# Designing a minibinder for a Taibaiella nuclear transport factor 2 family protein

The surface our binder covers is a stretch of helix bearing small and aromatic side chains, flanked by strands and another helix that carry charged groups. It belongs to a nuclear transport factor 2 family protein from Taibaiella, and the sequence shown may be just one domain.

Target sequence: MKESIAQFFDDYARRFNESLPGGVVDIEKTAACFAASFIESNPNKIICTKNDEAFKASIPHGFEYYRSIGLQSMKICSKAITILDDFHALVKVHWQSLYIKKEGNKMELGFDIHYMVRRENNQIQIFSYTSGDEQEFLEKHGLVPYK

Starting binder, a helical protein of 76 residues: MVDVKEMKLLIEYAQRKADDDPELQRDLEELEDVLDRHPKYIPVDNPDFQEALRKVAPKAKKYSAAFAYLFRFPLQ

Predicted complex (target, then binder):
Amino acid sequence: MKESIAQFFDDYARRFNESLPGGVVDIEKTAACFAASFIESNPNKIICTKNDEAFKASIPHGFEYYRSIGLQSMKICSKAITILDDFHALVKVHWQSLYIKKEGNKMELGFDIHYMVRRENNQIQIFSYTSGDEQEFLEKHGLVPYK
Amino acid sequence: MVDVKEMKLLIEYAQRKADDDPELQRDLEELEDVLDRHPKYIPVDNPDFQEALRKVAPKAKKYSAAFAYLFRFPLQ
Repeated sequence: MKESIAQFFDDYARRFNESLPGGVVDIEKTAACFAASFIESNPNKIICTKNDEAFKASIPHGFEYYRSIGLQSMKICSKAITILDDFHALVKVHWQSLYIKKEGNKMELGFDIHYMVRRENNQIQIFSYTSGDEQEFLEKHGLVPYK
Repeated sequence: MVDVKEMKLLIEYAQRKADDDPELQRDLEELEDVLDRHPKYIPVDNPDFQEALRKVAPKAKKYSAAFAYLFRFPLQ
């Protein structure tokens, strides 16, 4: 189970990075990483999201936003996998992002996301995750749309 | 030109993220009402569309810049 969860996150990261250069975003495979309903939580708010056409419509715009602030890559530095039972795991992923700022300077930023995943019939899906305050983090480091 | 169907999907997504903000909900409903007057496309410079966007974009930013970016069409 740990090995398949580790591979799921490696594939998730690979697909994320393939979507950054502005080519075709594989919306269906990206959305398939998430359960039919999932919970996002950060220091400001809990958000309940349905994995439907509205969520799928938002996916390309999320990548456009990250491109607009100069995101070049999002690499997994480490995964800490805690098996909770036969169906569930907690996964702490330490991400390292690389940005090129509007001025041309490179910036590398690390952050953690804690994911809750469920495995059923050899399919792994994220049904919850927590993160820091992304808005505050990006503003603190001067990551704004190039416009 | 803005695709009305896609914009309505983004409004639906935004309404879920801002489910506890009645002022933003009303502004998103107003934006949707403007879009309902157009069958497939609305010009980005349509005055009613621009006015509705001006109400939504600042409120969306309090959640995140990425969320506000959903409504990034040029404000005049």

All structures and binding effects here are computed, and only experiments could confirm them. Each candidate is made from, and compared with, the best design so far, which we call the template.

## Y13->F

How does Y13->F, in the binder's first helix, compare with the template? It is predicted to bind about equally well, so the template stands. Either ring lies against target A54, F55 and S58, which suggests that the tyrosine hydroxyl adds little. A new contact between binder S64 and target Q135 brings no evident gain.

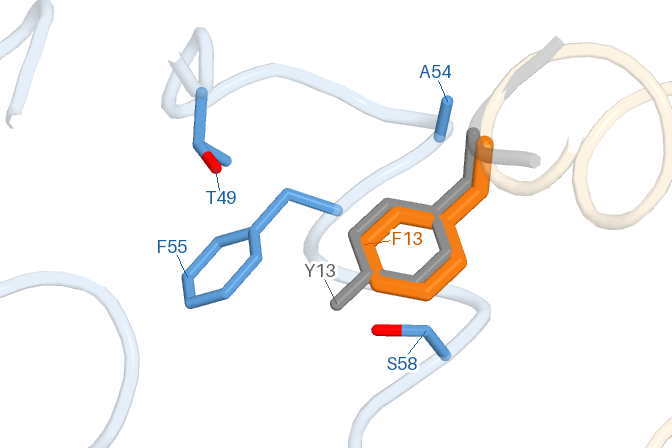
Y13->F beside target A54, F55 and S58, with the old side chain gray, the new one orange and target residues blue. In every panel, a dashed line is a polar contact in that particular model; the discussion ignores those that don't recur across predictions.

## K17->L

Is K17->L, further along that helix, an improvement? No, the prediction is roughly equal, and lysine stays. Leucine keeps the contact with target I47 but gives up the salt bridge to target E40. Perhaps that bridge is weak, or the more hydrophobic side chain compensates.

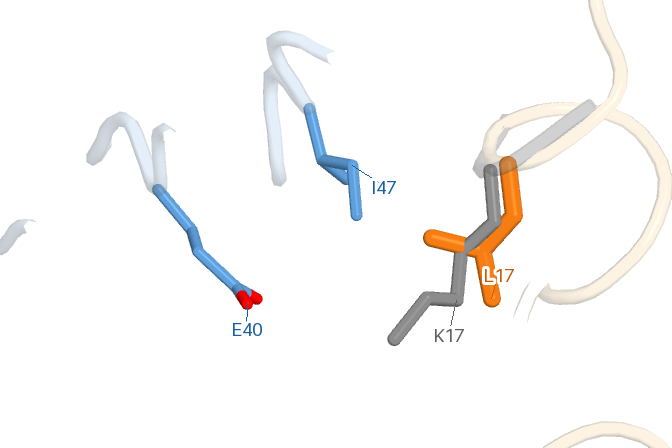
K17->L with target E40 and I47.

## D19->A, K61->R, Y69->N and R72->M

Should the combination of D19->A, K61->R, Y69->N and R72->M be avoided? Yes, predicted binding drops, and we keep the template. In a binder loop, A19 loses aspartate's salt bridge to target K45. In the fourth helix, Y69 rests against target E64, Y65 and S68, whereas asparagine reaches only Y65. Binder position 72 makes no lasting contact either way. The losses may outweigh a new salt bridge from R61, in the binder's third helix, to target E139, but we cannot separate the effects.

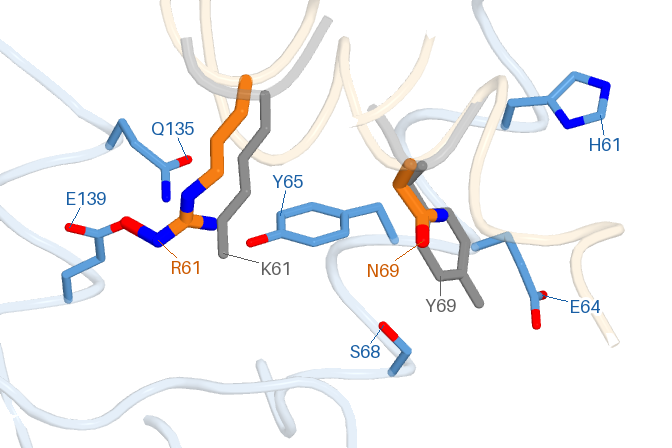
Y69->N and K61->R with target E64, Y65, S68 and E139.

## L9->Q, L10->E, E12->Q and L70->K

How does the binder fare with L9->Q, L10->E, E12->Q and L70->K? Its predicted binding is far weaker, and it is set aside. In the template, first-helix L9 and L10 together cover target E53, A54, A57, S58 and H61, and fourth-helix L70 also meets H61. Replacing binder E12 removes a negative charge near target D52, which might help, but polar replacements for the leucines plausibly strip away a hydrophobic face. No reliable bound arrangement emerges, so the new contacts are unknown.

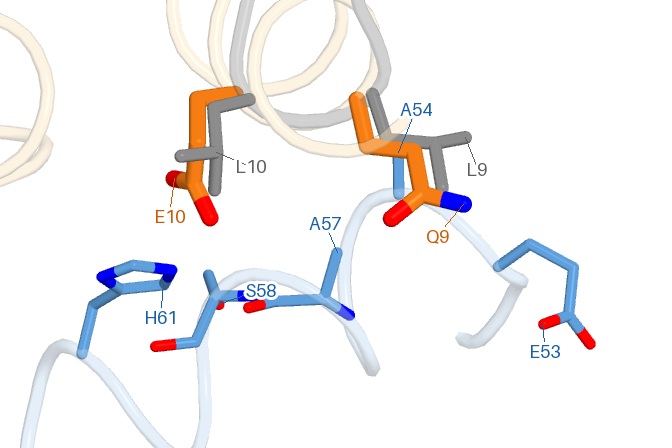
L10->E and L9->Q, laid onto the template's pose, near target E53, A54, A57, S58 and H61.

## A66->K

Does A66->K, in the binder's fourth helix, improve on the template? Yes, it is a predicted improvement and becomes the new template. Alanine touches only target Y65. Lysine lies against both target Y65 and Y66 and hydrogen bonds to the latter. Its shape probably explains the gain: a long hydrocarbon stem suits aromatic rings, while the amino tip can meet a polar partner.

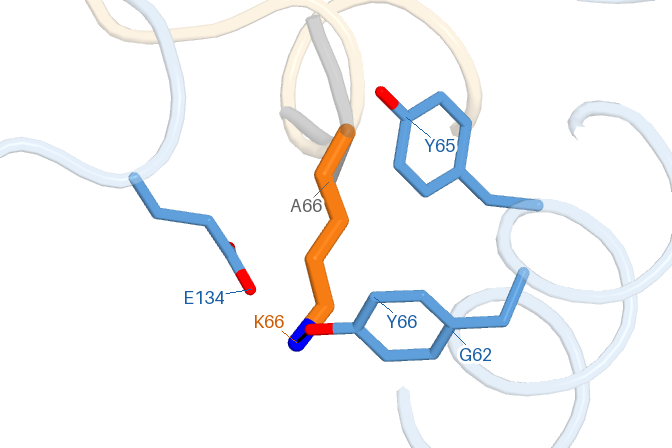
A66->K with target Y65 and Y66.

## Y69->V

Is Y69->V, a turn further along, one to avoid? Yes, modelled binding falls, so tyrosine stays. Valine gives up target E64, Y65 and S68 and touches target H61 instead. Elsewhere, binder R16, K17 and K66 gain contacts with target K50, K45 and G62 respectively, without making up the loss. With asparagine also shrinking this contact patch, we can infer that the position benefits from a large side chain.

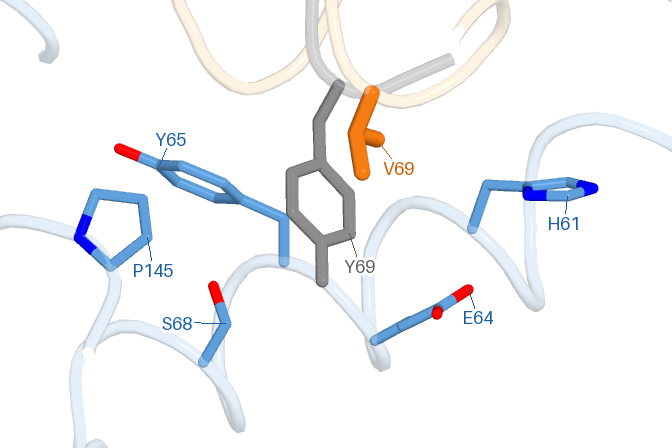
Y69->V with target H61, E64, Y65 and S68.

## E6->Q

What does E6->Q, early in the binder's first helix, do to binding? The computed result matches the template, which we retain. Glutamate hydrogen bonds to target H61, while glutamine merely grazes target A57. That bond seems dispensable, as exposed hydrogen bonds often are when water can replace them.

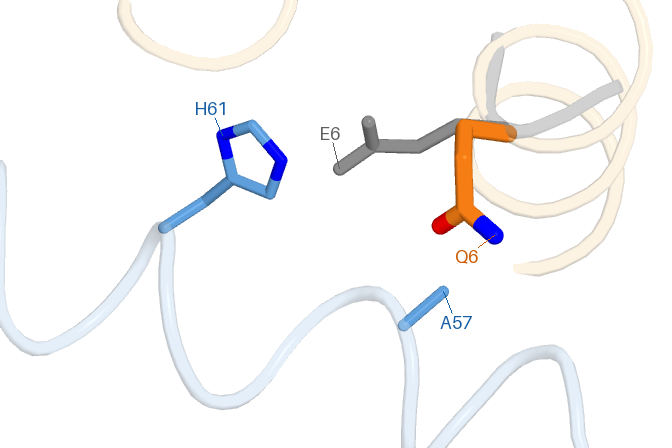
E6->Q with target A57 and H61.

## D20->Y

Is D20->Y, in the loop after the first helix, a step forward? No, it is a predicted step backward, and aspartate stays. Binder D20 forms a salt bridge with target K45, whereas tyrosine finds no stable partner. The ring apparently offers nothing to replace the charge pairing.

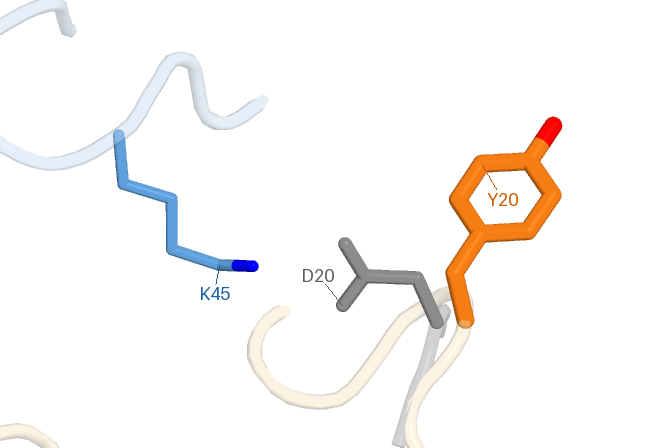
D20->Y with target K45.

## L10->N, E12->D, K61->M and A65->T

Should we steer clear of combining L10->N, E12->D, K61->M and A65->T? Yes, predicted binding drops sharply, and the template is unchanged. Asparagine makes the binder's hydrophobic position 10 polar, aspartate keeps a negative charge near target D52, and methionine removes the charge at binder position 61. Threonine adds bulk at the start of the fourth helix, where binder A65 sits against target Y65 and makes a backbone hydrogen bond to target Q135. Lost hydrophobic contact or crowding could be responsible, but the candidate has no dependable pose to tell us.

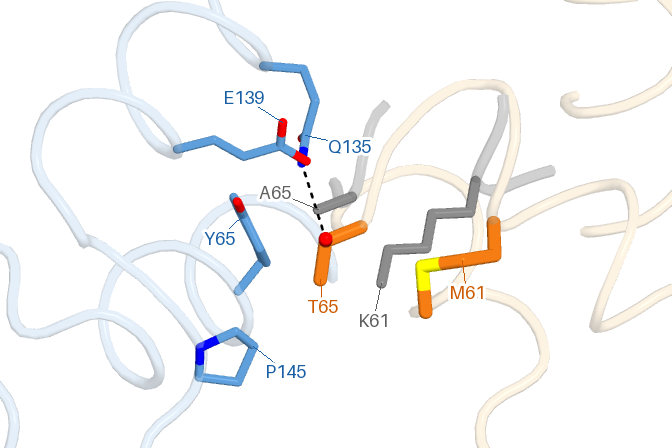
A65->T and K61->M with target Y65, Q135 and E139.

## K17->R

How does K17->R compare with the template? It is predicted to bind more tightly, and we carry it forward. In the current template, binder K17 touches target I47 but no longer bridges to target E40. Arginine does both. Since leucine and lysine perform alike here, positive charge alone seems insufficient; arginine's longer reach and broad guanidinium group may make a better bridge.

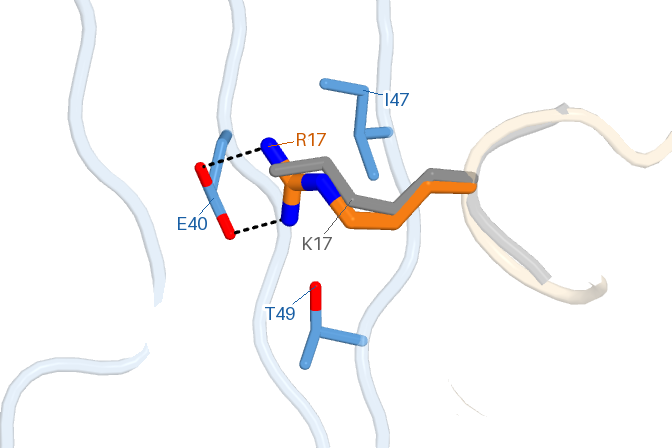
K17->R with target E40 and I47.

## K61->R, Y63->H, F73->V and P74->F

Do K61->R, Y63->H, F73->V and P74->F together make an improvement? Yes, by prediction they do, and all enter the template. In the binder's third helix, R61 forms a salt bridge to target E139 where lysine has no steady partner, and H63 hydrogen bonds to target K45, which tyrosine simply rests against. In the fourth helix, position 73 stays out of contact, and F74 only brushes target H61.

Binder R17 also gains a backbone hydrogen bond to target K45, while binder E6 and R72 lose theirs to target H61. The new polar pairings are a plausible explanation, but no single substitution can take the credit, and K61->R also appears in an earlier, weaker combination.

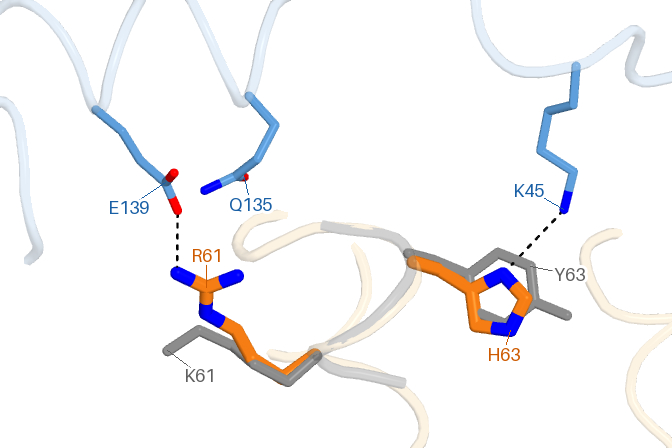
Y63->H and K61->R with target K45, Q135 and E139.

## L10->I

Should L10->I be avoided? Not necessarily; it is neutral in the prediction, though leucine stays. Both side chains reach from the binder's first helix to target A57 and H61, so this spot seems to accept either hydrophobic shape.

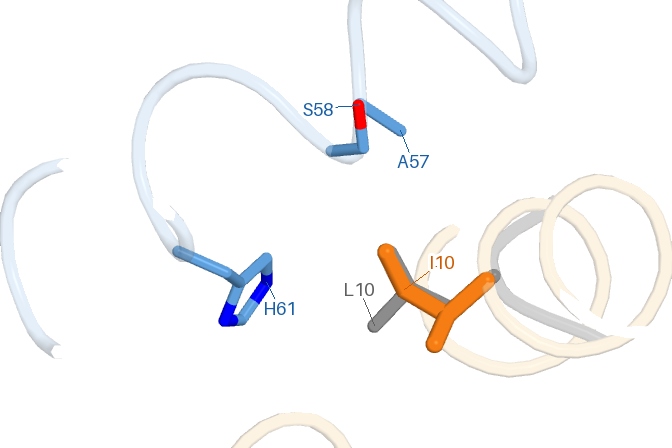
L10->I with target A57, S58 and H61.

## L9->F, L10->N, R61->S and L70->N

What happens with L9->F, L10->N, R61->S and L70->N? Modelled binding is much weaker, and the candidate is dropped. Binder F9 keeps leucine's contacts with target E53, A54 and A57. Binder N10 trades hydrophobic contact for a hydrogen bond to target H61, which binder N70 still touches. Binder S61 loses the bridge to target E139 and makes a backbone hydrogen bond to target Q135. The new bonds probably cannot repay the lost leucines and charge pair, though individual effects remain unresolved.

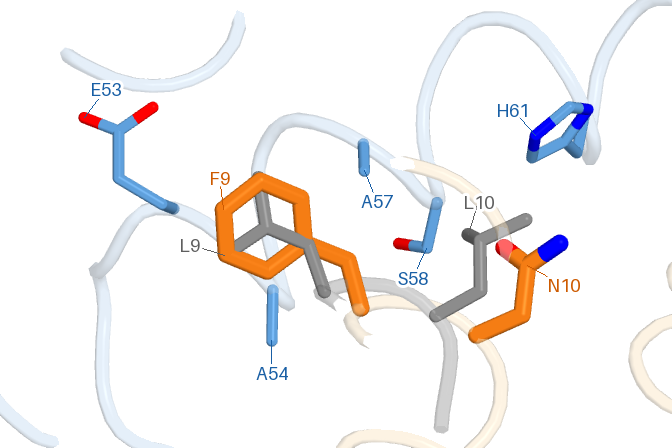
L9->F and L10->N with target E53, A54, A57 and H61.

## Y13->R, R16->Y, R17->K and L70->A

Is the candidate with Y13->R, R16->Y, R17->K and L70->A an advance? No, it is predicted to be a large step backward, and the template holds. Binder R13 bridges to target E40 and hydrogen bonds to T49, keeping target A54 and F55 but losing S58. Binder Y16 exchanges a salt bridge to target D52 for contact with K50. Binder K17 keeps its backbone bond to target K45 but loses E40 and I47. Binder A70 offers target H61 less surface, and binder L10 slips off target A57. Weakened packing may be the common thread, but no one substitution can be blamed.

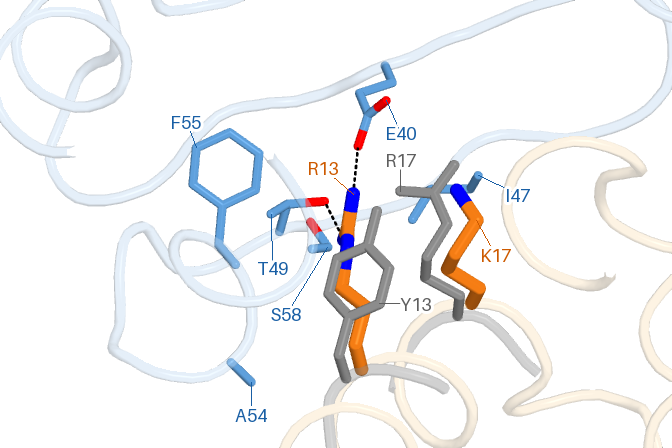
Y13->R and R17->K with target E40, I47, T49, A54, F55 and S58.

## L9->I

Is L9->I something to avoid? Yes, computed binding falls steeply, so leucine remains. From the binder's first helix, leucine spans target E53, A54 and A57, while isoleucine touches only A54. Binder S64 also loses contact with target Q135. Isoleucine branches closer to the backbone, which probably fits this spot poorly even though binder position 10 tolerates it.

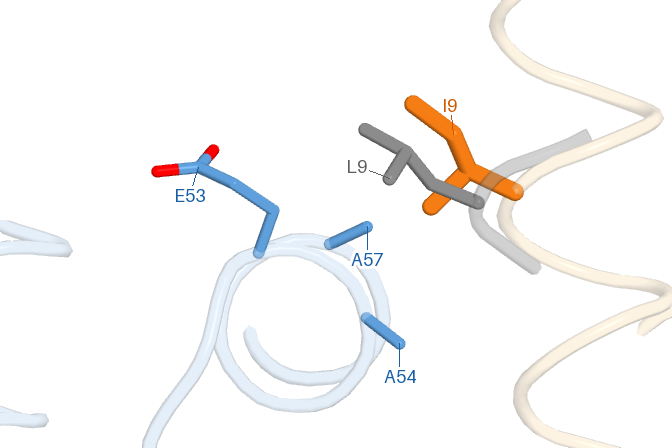
L9->I with target E53, A54 and A57.

## R16->G

How does R16->G, also in the first helix, compare? It is predicted to bind much as the template does, and arginine is retained. The salt bridge to target D52 disappears, and glycine makes only a glancing contact with target C48. That bridge apparently contributes little overall.

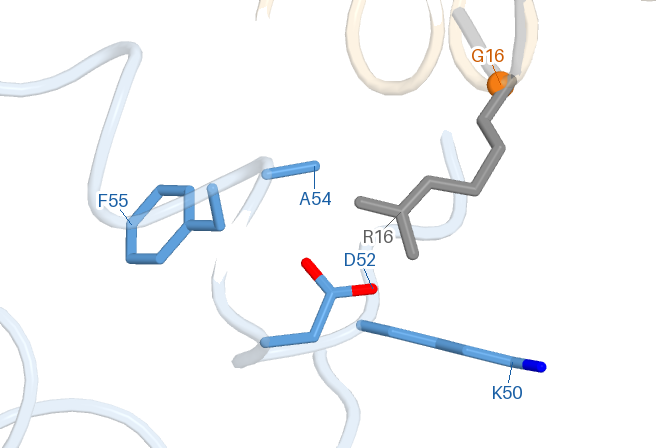
R16->G with target K50, D52, A54 and F55.

## What the predictions favor

The best design carries K17->R, K61->R, Y63->H, A66->K, F73->V and P74->F. Its modelled interface is confident, and its predicted binding is far better than that of the starting binder.

Final binder: MVDVKEMKLLIEYAQRRADDDPELQRDLEELEDVLDRHPKYIPVDNPDFQEALRKVAPKARKHSAKFAYLFRVFLQ

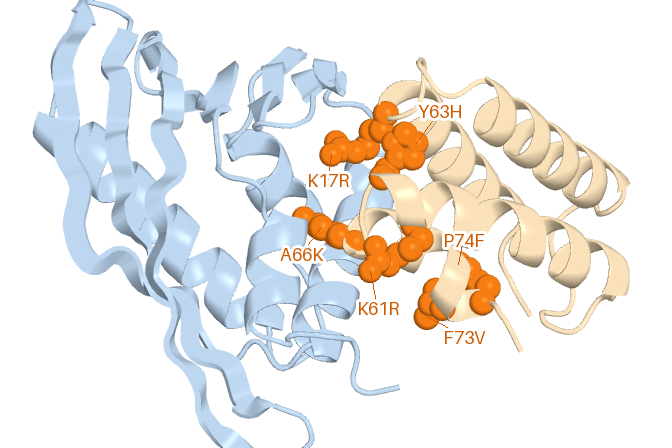
The final complex, with the target pale blue, the binder pale orange and side chains that differ from the start shown as orange spheres.

Against the target helix running from E53 to S68, the predictions favor hydrophobic and aromatic binder side chains: leucine at 9, leucine or isoleucine at 10, tyrosine or phenylalanine at 13, and tyrosine at 69. They also favor lysine at binder position 66, alongside target Y65 and Y66. Binder A65 and L70 are sensible to keep, although neither is tested alone.

Around that core, the predictions favor binder R17 facing target E40 and I47, and binder D20 facing target K45. Binder R61 and H63, paired with target E139 and K45, have support only as part of a group. The polar contacts of binder E6 and R16 appear optional.

The substitutions to avoid, on these predictions, are isoleucine at binder position 9, valine at 69 and tyrosine at 20, along with combinations that make the interface leucines polar.